Minibinder design against bacterial ribosomal protein bS16

The target was the bacterial small ribosomal subunit protein bS16.

Target sequence: MVKIRLTRVGAKNKPAYRIVAMDSREPRDGKHLEILGFYDPKTDPATIQLKEERILYWLSQGAQPTDTVLSILKRYGVWDKFLAMKKSAKSSA

Starting binder sequence: SIEKELKKEALIYLKILDELADIFEKTKDKKVLKKIKKYLKILKKYSELFGFDAPYNEVVKDLKEYLKSGNFKIFQQSLFIFIDMGKLKTQ

Structure prediction before any mutation:
Amino acid sequence: MVKIRLTRVGAKNKPAYRIVAMDSREPRDGKHLEILGFYDPKTDPATIQLKEERILYWLSQGAQPTDTVLSILKRYGVWDKFLAMKKSAKSSA
Amino acid sequence: SIEKELKKEALIYLKILDELADIFEKTKDKKVLKKIKKYLKILKKYSELFGFDAPYNEVVKDLKEYLKSGNFKIFQQSLFIFIDMGKLKTQ
Repeated sequence: MVKIRLTRVGAKNKPAYRIVAMDSREPRDGKHLEILGFYDPKTDPATIQLKEERILYWLSQGAQPTDTVLSILKRYGVWDKFLAMKKSAKSSA
Repeated sequence: SIEKELKKEALIYLKILDELADIFEKTKDKKVLKKIKKYLKILKKYSELFGFDAPYNEVVKDLKEYLKSGNFKIFQQSLFIFIDMGKLKTQ
């Protein structure tokens, strides 16, 4: 099962995060399948970089976002685009 | 204000949890884990009030998986992410 999660990059007390696709079946060393974005909540407004098309691809393949990633995807409009894609694909089938 | 006082309380609990998380990383002491669970329960209401409930829900799920599998790395990540985001929301 592929998950989309945050991984902490930056120093202690200076948090920044990568958004990554990871295979949860082999979580041994935290090796990721693909880097999907960057999130720095320390800035105002927060610095956010989302590879939207790659996120939508992984979601369409059944990747499961963690609760924190889902919150980010909803906030920045990517989740709504995914739901629209699912609804369109369902109607075409 | 009441909001300001509740944020101060949450920040105190988050700082304690941060110290416990560091200790647990080094020791894996079950008594420390019990204290981590205690402070997570206390912080649930603050996470809902101040908008860091998504990382709270994630760390609770990863704690359950850690207790089942013994894989600390995933739990460690979500715990520190929760603490980081909680501090940002309550500073």

All structures and binding effects described here were computed, and none was measured.

Candidate 1. The swaps were F80→W and D84→F, both in the binder's fourth helix. F80 had only grazed the target's R8 and K12, while D84 had formed a salt bridge with target R8, hydrogen-bonded to Y17 and rested against P15. The candidate scored far below the starting design, which remained the running best. No reliable binding pose emerged. Phenylalanine can make neither of the aspartate's polar interactions, a likely cost, though the bulkier tryptophan may also have interfered.

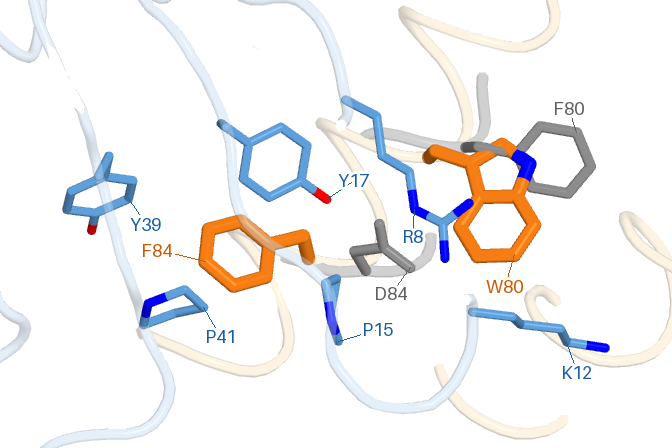
Binder swaps D84→F and F80→W near target R8, K12, P15 and Y17, with old side chains in gray, new ones in orange and target residues in blue. These views use one predicted model apiece and draw its polar contacts as dashes; the description keeps to bonds found in a majority of the models.

Candidate 2. D84→E lengthened the binder's acid facing target R8, P15 and Y17 by one carbon. This scored above the starting design and became the running best. E84 kept all of the aspartate's interactions, and binder Q77, F80 and I81 now packed against target R8 as well. The extra reach probably let the salt bridge hold while the helix settled more closely around the arginine.

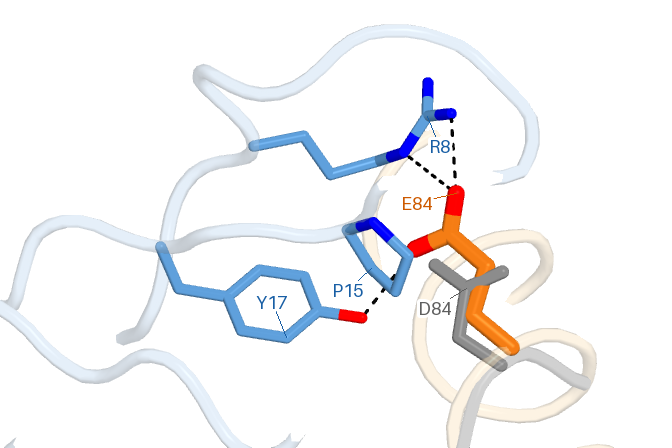
Binder swap D84→E with target R8, P15 and Y17.

Candidate 3. K61→L, in the binder's third helix, replaced a lysine that had formed a salt bridge with D67 in a target helix. The score fell far below that of the running best, and the binder could not be placed with confidence. As the only swap, it showed that the position mattered. Leucine presumably left the target's aspartate beside a hydrophobic group with no compensating charge.

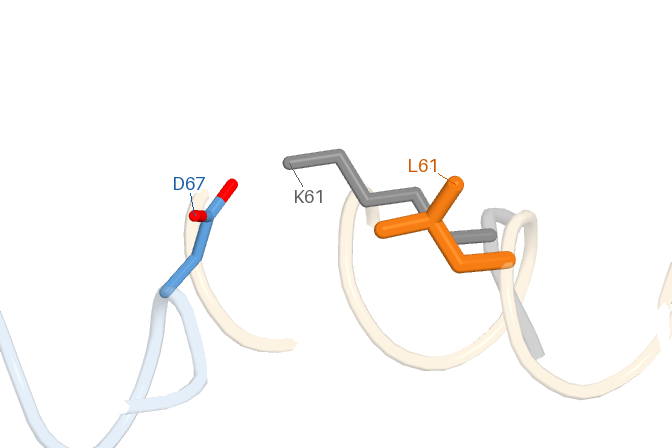
Binder swap K61→L beside target D67.

Candidate 4. Q77→D and E84→Y altered the binder's fourth helix. Q77 had packed on target R8 and hydrogen-bonded to its backbone, and E84 had engaged the R8 side chain, P15 and Y17. Together the swaps scored far below the running best, with no dependable pose. Aspartate is shorter than glutamine and lacks its amide hydrogen-bond donor, while tyrosine cannot form a salt bridge. Either swap could have loosened the hold on R8.

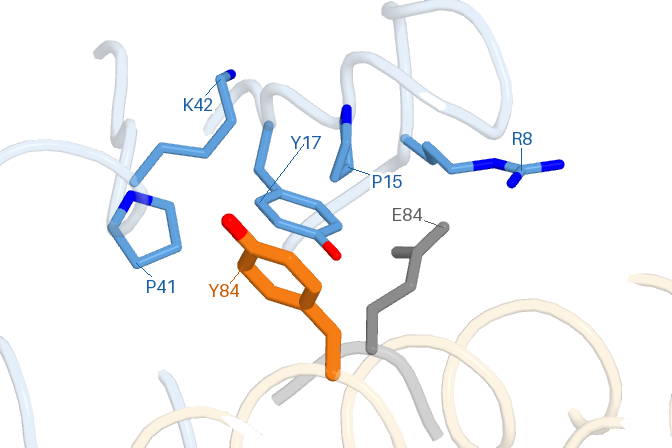
Binder swap E84→Y among target R8, P15, Y17, P41 and K42.

Candidate 5. P55→D and N57→E put two acids into the binder's third helix, where P55 had brushed target T68 and N57 had packed on target D67. The candidate came in far below the running best. The binder adopted a different pose, in which D55 formed a salt bridge with target R18 and E57 had no lasting partner. Added negative charge near D67 may have disfavored the original arrangement, and the new salt bridge evidently did not make up for leaving it.

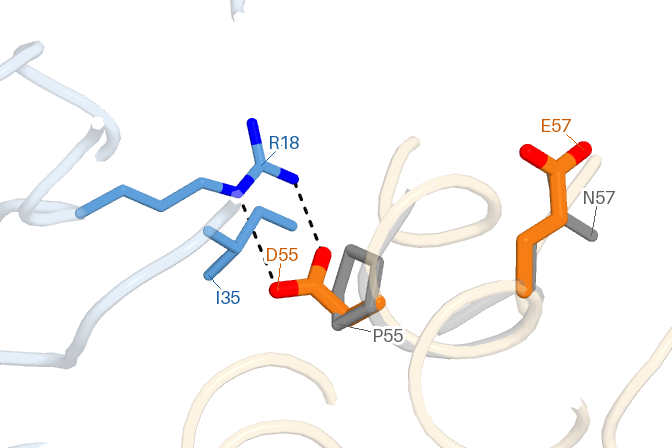
Binder swaps P55→D and N57→E, with the two binders superimposed and target R18 and I35 drawn.

Candidate 6. A54→V was paired with I81→N. In the binder's third helix, A54 had lightly touched target D67, T68 and S71; in the fourth, I81 had packed against L6, R8 and Y17 on the target's strands. The pair scored far below the running best and gave no trustworthy pose. A polar asparagine seemed poorly suited to that largely nonpolar contact, but valine could also have crowded the target helix.

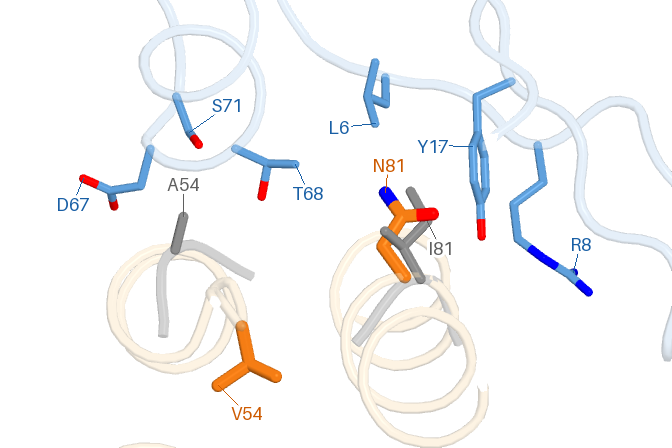
Binder swaps I81→N and A54→V, overlaid on the earlier design's pose, with target L6, R8, Y17, D67, T68 and S71.

Candidate 7. K28→G fell in a binder loop and Q76→V in the fourth helix, and neither old residue had made steady contact with the target. Scoring above the running best, this candidate took its place with both swaps and E84. The new residues also stayed clear of the target, although binder Q77 gained a hydrogen bond to the backbone of target L6. The contacts did not explain how the swaps helped, or which one mattered.

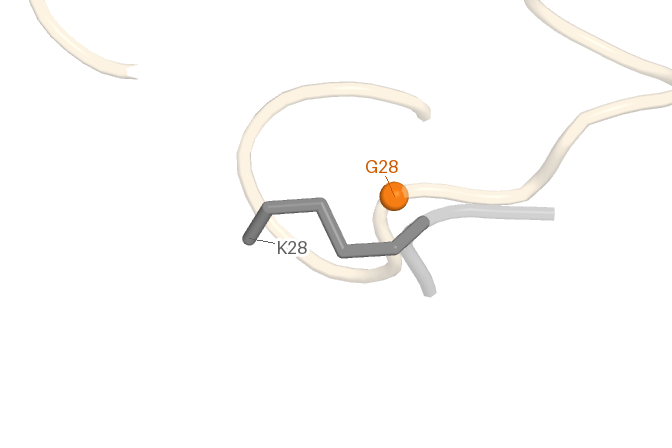
Binder swap K28→G, with no target residue close enough to be drawn.

Candidate 8. The swaps were F80→Y and M85→E in the binder's fourth helix. F80 had lain against target R8, and M85 had packed on target Y17, Y39 and T68. The result was a score far below the running best and no convincing pose. Putting a charge where methionine had met two aromatic rings was the more obvious liability, though the tyrosine's added hydroxyl could not be ruled out.

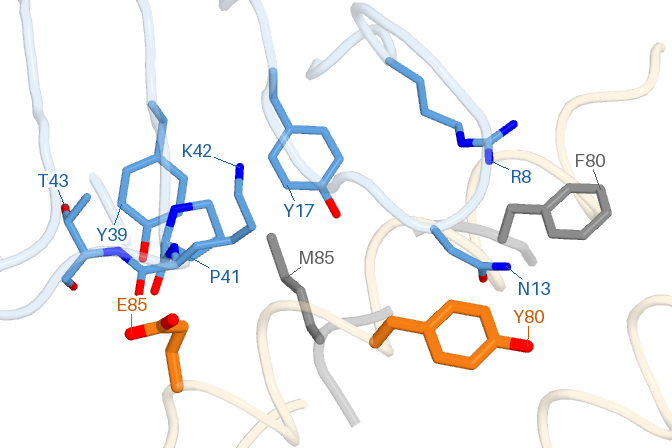
Binder swaps M85→E and F80→Y, overlaid on the earlier design's pose, near target R8, Y17, Y39 and P41.

Candidate 9. A54→V returned, this time with I81→L. Binder A54 had skimmed target D67, T68 and S71, and I81 had packed on target L6, R8 and Y17. This combination scored far below the running best, and its pose was uncertain. Leucine preserved the hydrophobic character, so polarity alone could not account for both this result and candidate 6. The site may have needed isoleucine's particular branching, or the valine common to both candidates may have been the problem.

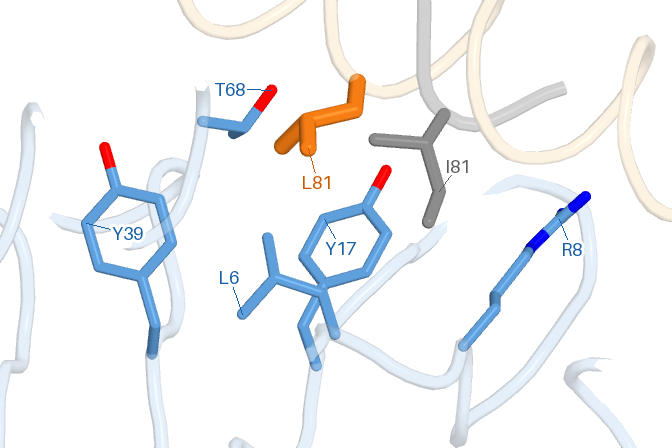
Binder swap I81→L with target L6, R8, Y17, Y39 and T68.

Candidate 10. P55→L replaced the binder proline at the edge of target T68, and E84→V replaced the acid that met target R8, P15 and Y17. The candidate landed far below the running best, without a well-defined pose. Like phenylalanine and tyrosine before it, valine removed the negative charge at position 84. That pattern suggested a need for an acid, although each of those swaps had come with a second one.

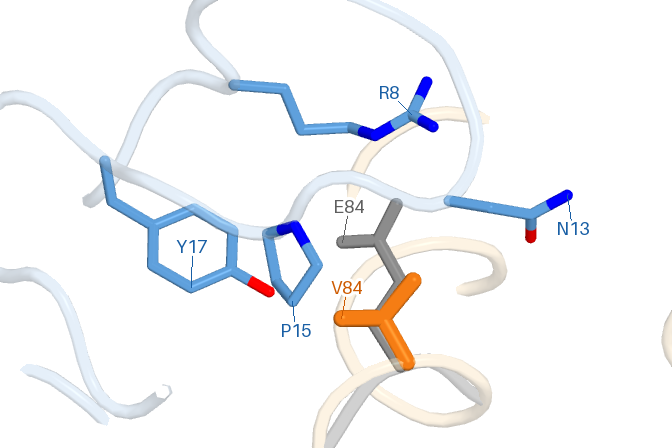
Binder swap E84→V, overlaid on the earlier design's pose, with target R8, N13, P15 and Y17.

Candidate 11. N71→Y lay in the binder loop just before the fourth helix, and G86→A lay within that helix. Neither old residue had touched the target consistently. The candidate scored above the running best and replaced it, carrying both swaps forward. Y71 packed on R25 and E26 in a target loop, binder F72, K73 and I74 made backbone hydrogen bonds to E26, and K73 and I74 also packed on it. Binder I74 gave up its contact with target R5, and Q77 lost its bond to the L6 backbone. The tyrosine plausibly helped seat the start of the helix against E26, since the exposed backbone NH groups of a first helical turn suit an acid. A86 made no steady target contact but may have stabilized the helix, so the credit could not be divided.

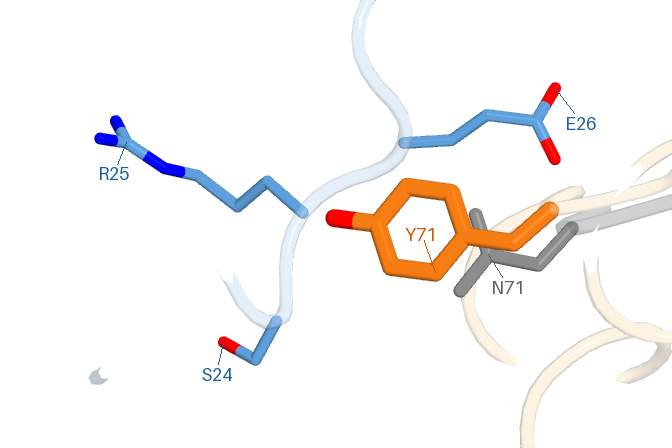
Binder swap N71→Y beside target S24, R25 and E26.

Candidate 12. D22→E lengthened an acid in the binder's first helix that had formed a salt bridge with K12 in a target loop. It scored about level with the running best and was not carried forward. E22 made the same salt bridge. A flexible lysine could probably reach either acid, so the extra carbon brought none of the benefit seen at position 84.

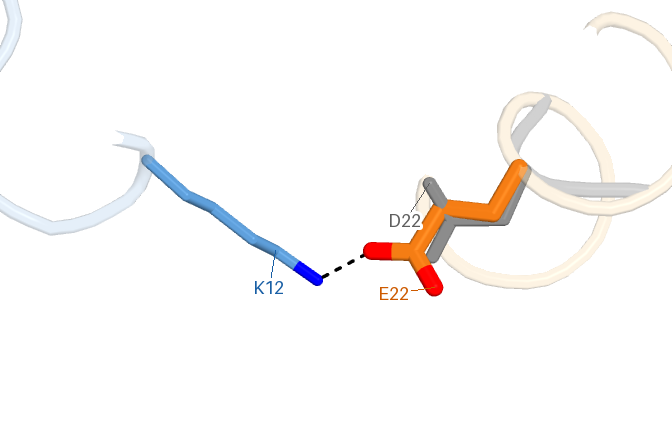
Binder swap D22→E beside target K12.

Candidate 13. E58→N and F80→I changed the binder's third and fourth helices. E58 had hydrogen-bonded to target T66 and T68 and to the backbone of D67 and T68, while F80 had packed on target R8. The score dropped far below the running best, and no pose was predicted with confidence. The shorter, neutral asparagine probably could not sustain the glutamate's network, and isoleucine lacked a flat ring to lay against the arginine. Either loss might have been enough.

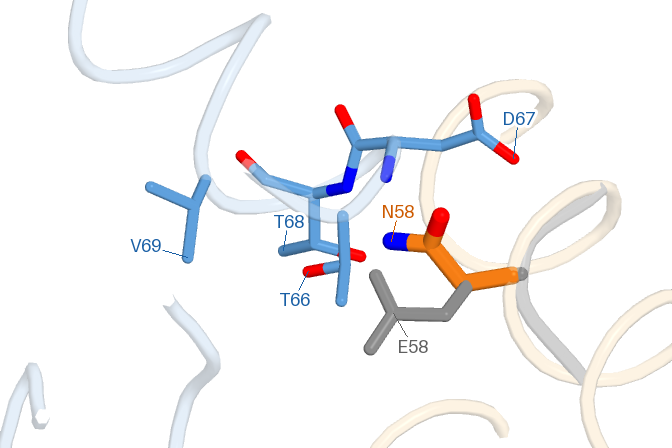
Binder swap E58→N, overlaid on the earlier design's pose, with target T66, D67, T68 and V69.

Candidate 14. E58→T was combined with L88→I. Binder E58 had held the target's T66 to T68 stretch, and L88, late in the fourth helix, had packed on P41 in a target loop. This candidate scored far below the running best and had no reliable placement. Threonine can hydrogen-bond but likely fell short of the glutamate's partners. The effect of the milder swap at position 88 could not be separated out.

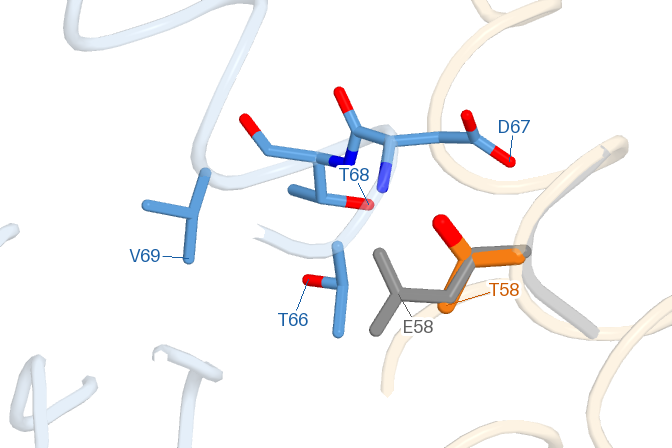
Binder swap E58→T, overlaid on the earlier design's pose, with target T66, D67, T68 and V69.

Candidate 15. E58→I alone replaced the binder glutamate bonded to target T66, D67 and T68. It scored far below the running best, again leaving the pose unresolved, so a swap at this position was sufficient for a large loss. The glutamate appeared to cap the start of the target helix, accepting hydrogen bonds from backbone and threonine groups. Isoleucine, threonine and asparagine all lacked both the reach and the charge for that role.

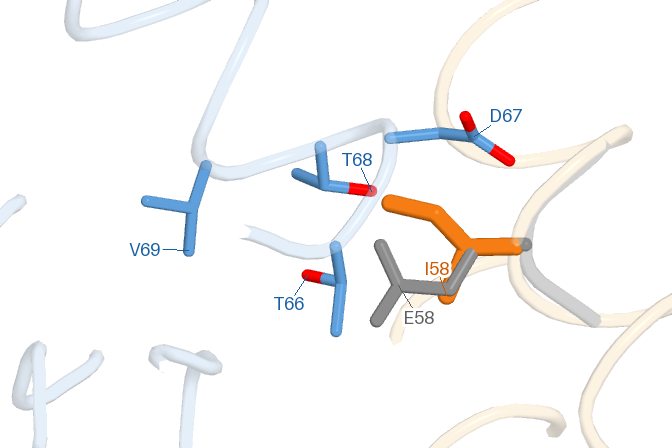
Binder swap E58→I, overlaid on the earlier design's pose, with target T66, D67, T68 and V69.

Candidate 16. The swaps were D18→T in the binder's first helix and I74→K in its fourth. D18 by then barely reached target K12 and N13, while I74 packed on target E26 and bonded to it through its backbone. The pair scored far below the running best, with no credible pose. Lysine might have paired with E26, but it also brought positive charge near target K3 and R5. That repulsion, lost isoleucine packing or the removal of the acid at position 18 could each have contributed.

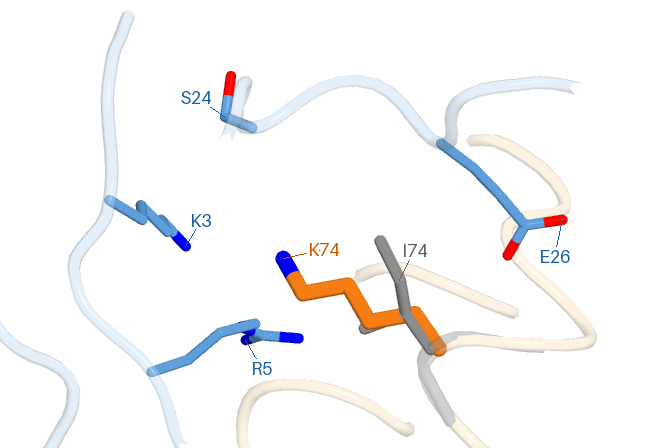
Binder swap I74→K, overlaid on the earlier design's pose, with target K3, R5, S24 and E26.

The best design overall was candidate 11, which carried K28→G, N71→Y, Q76→V, D84→E and G86→A. It scored far above the starting design, and its interface was predicted with confidence.

Final binder sequence: SIEKELKKEALIYLKILDELADIFEKTGDKKVLKKIKKYLKILKKYSELFGFDAPYNEVVKDLKEYLKSGYFKIFVQSLFIFIEMAKLKTQ

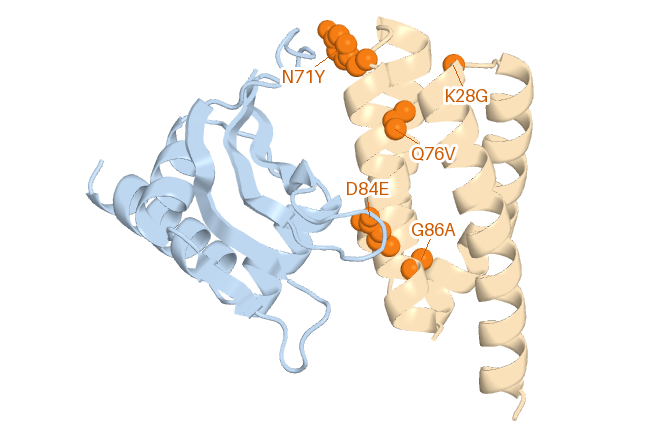
The final complex, with the target in pale blue, the binder in pale orange and side chains that differ from the start as orange spheres.

The predictions favored a binder that met this target with two helices. On the third, single swaps supported a long acid at position 58 for target T66 to T68 and a positive charge at 61 for target D67. Binder N57 also packed on D67, and D62 paired with target R5, though D62 was never varied. On the fourth helix, position 84 did best with glutamate facing target R8 and Y17. On the first helix, either acid served at position 22 for target K12.

Less certainly, because the swaps came in pairs, the predictions favored keeping binder Q77 and F80 against target R8, hydrophobic I81 and M85 over the surface formed by target L6, Y17 and Y39, and L88 on target P41. They also favored an aromatic at binder position 71 against target R25 and E26, with the backbone of positions 72 to 74 bonded to E26.

The clearest swaps to avoid for predicted binding were hydrophobic replacements of binder E58 or K61. Paired swaps also argued against neutral residues at 58 or 84, polar or charged ones at 81 or 85, lysine at 74, valine at 54, and added acids at 55 and 57 near target D67.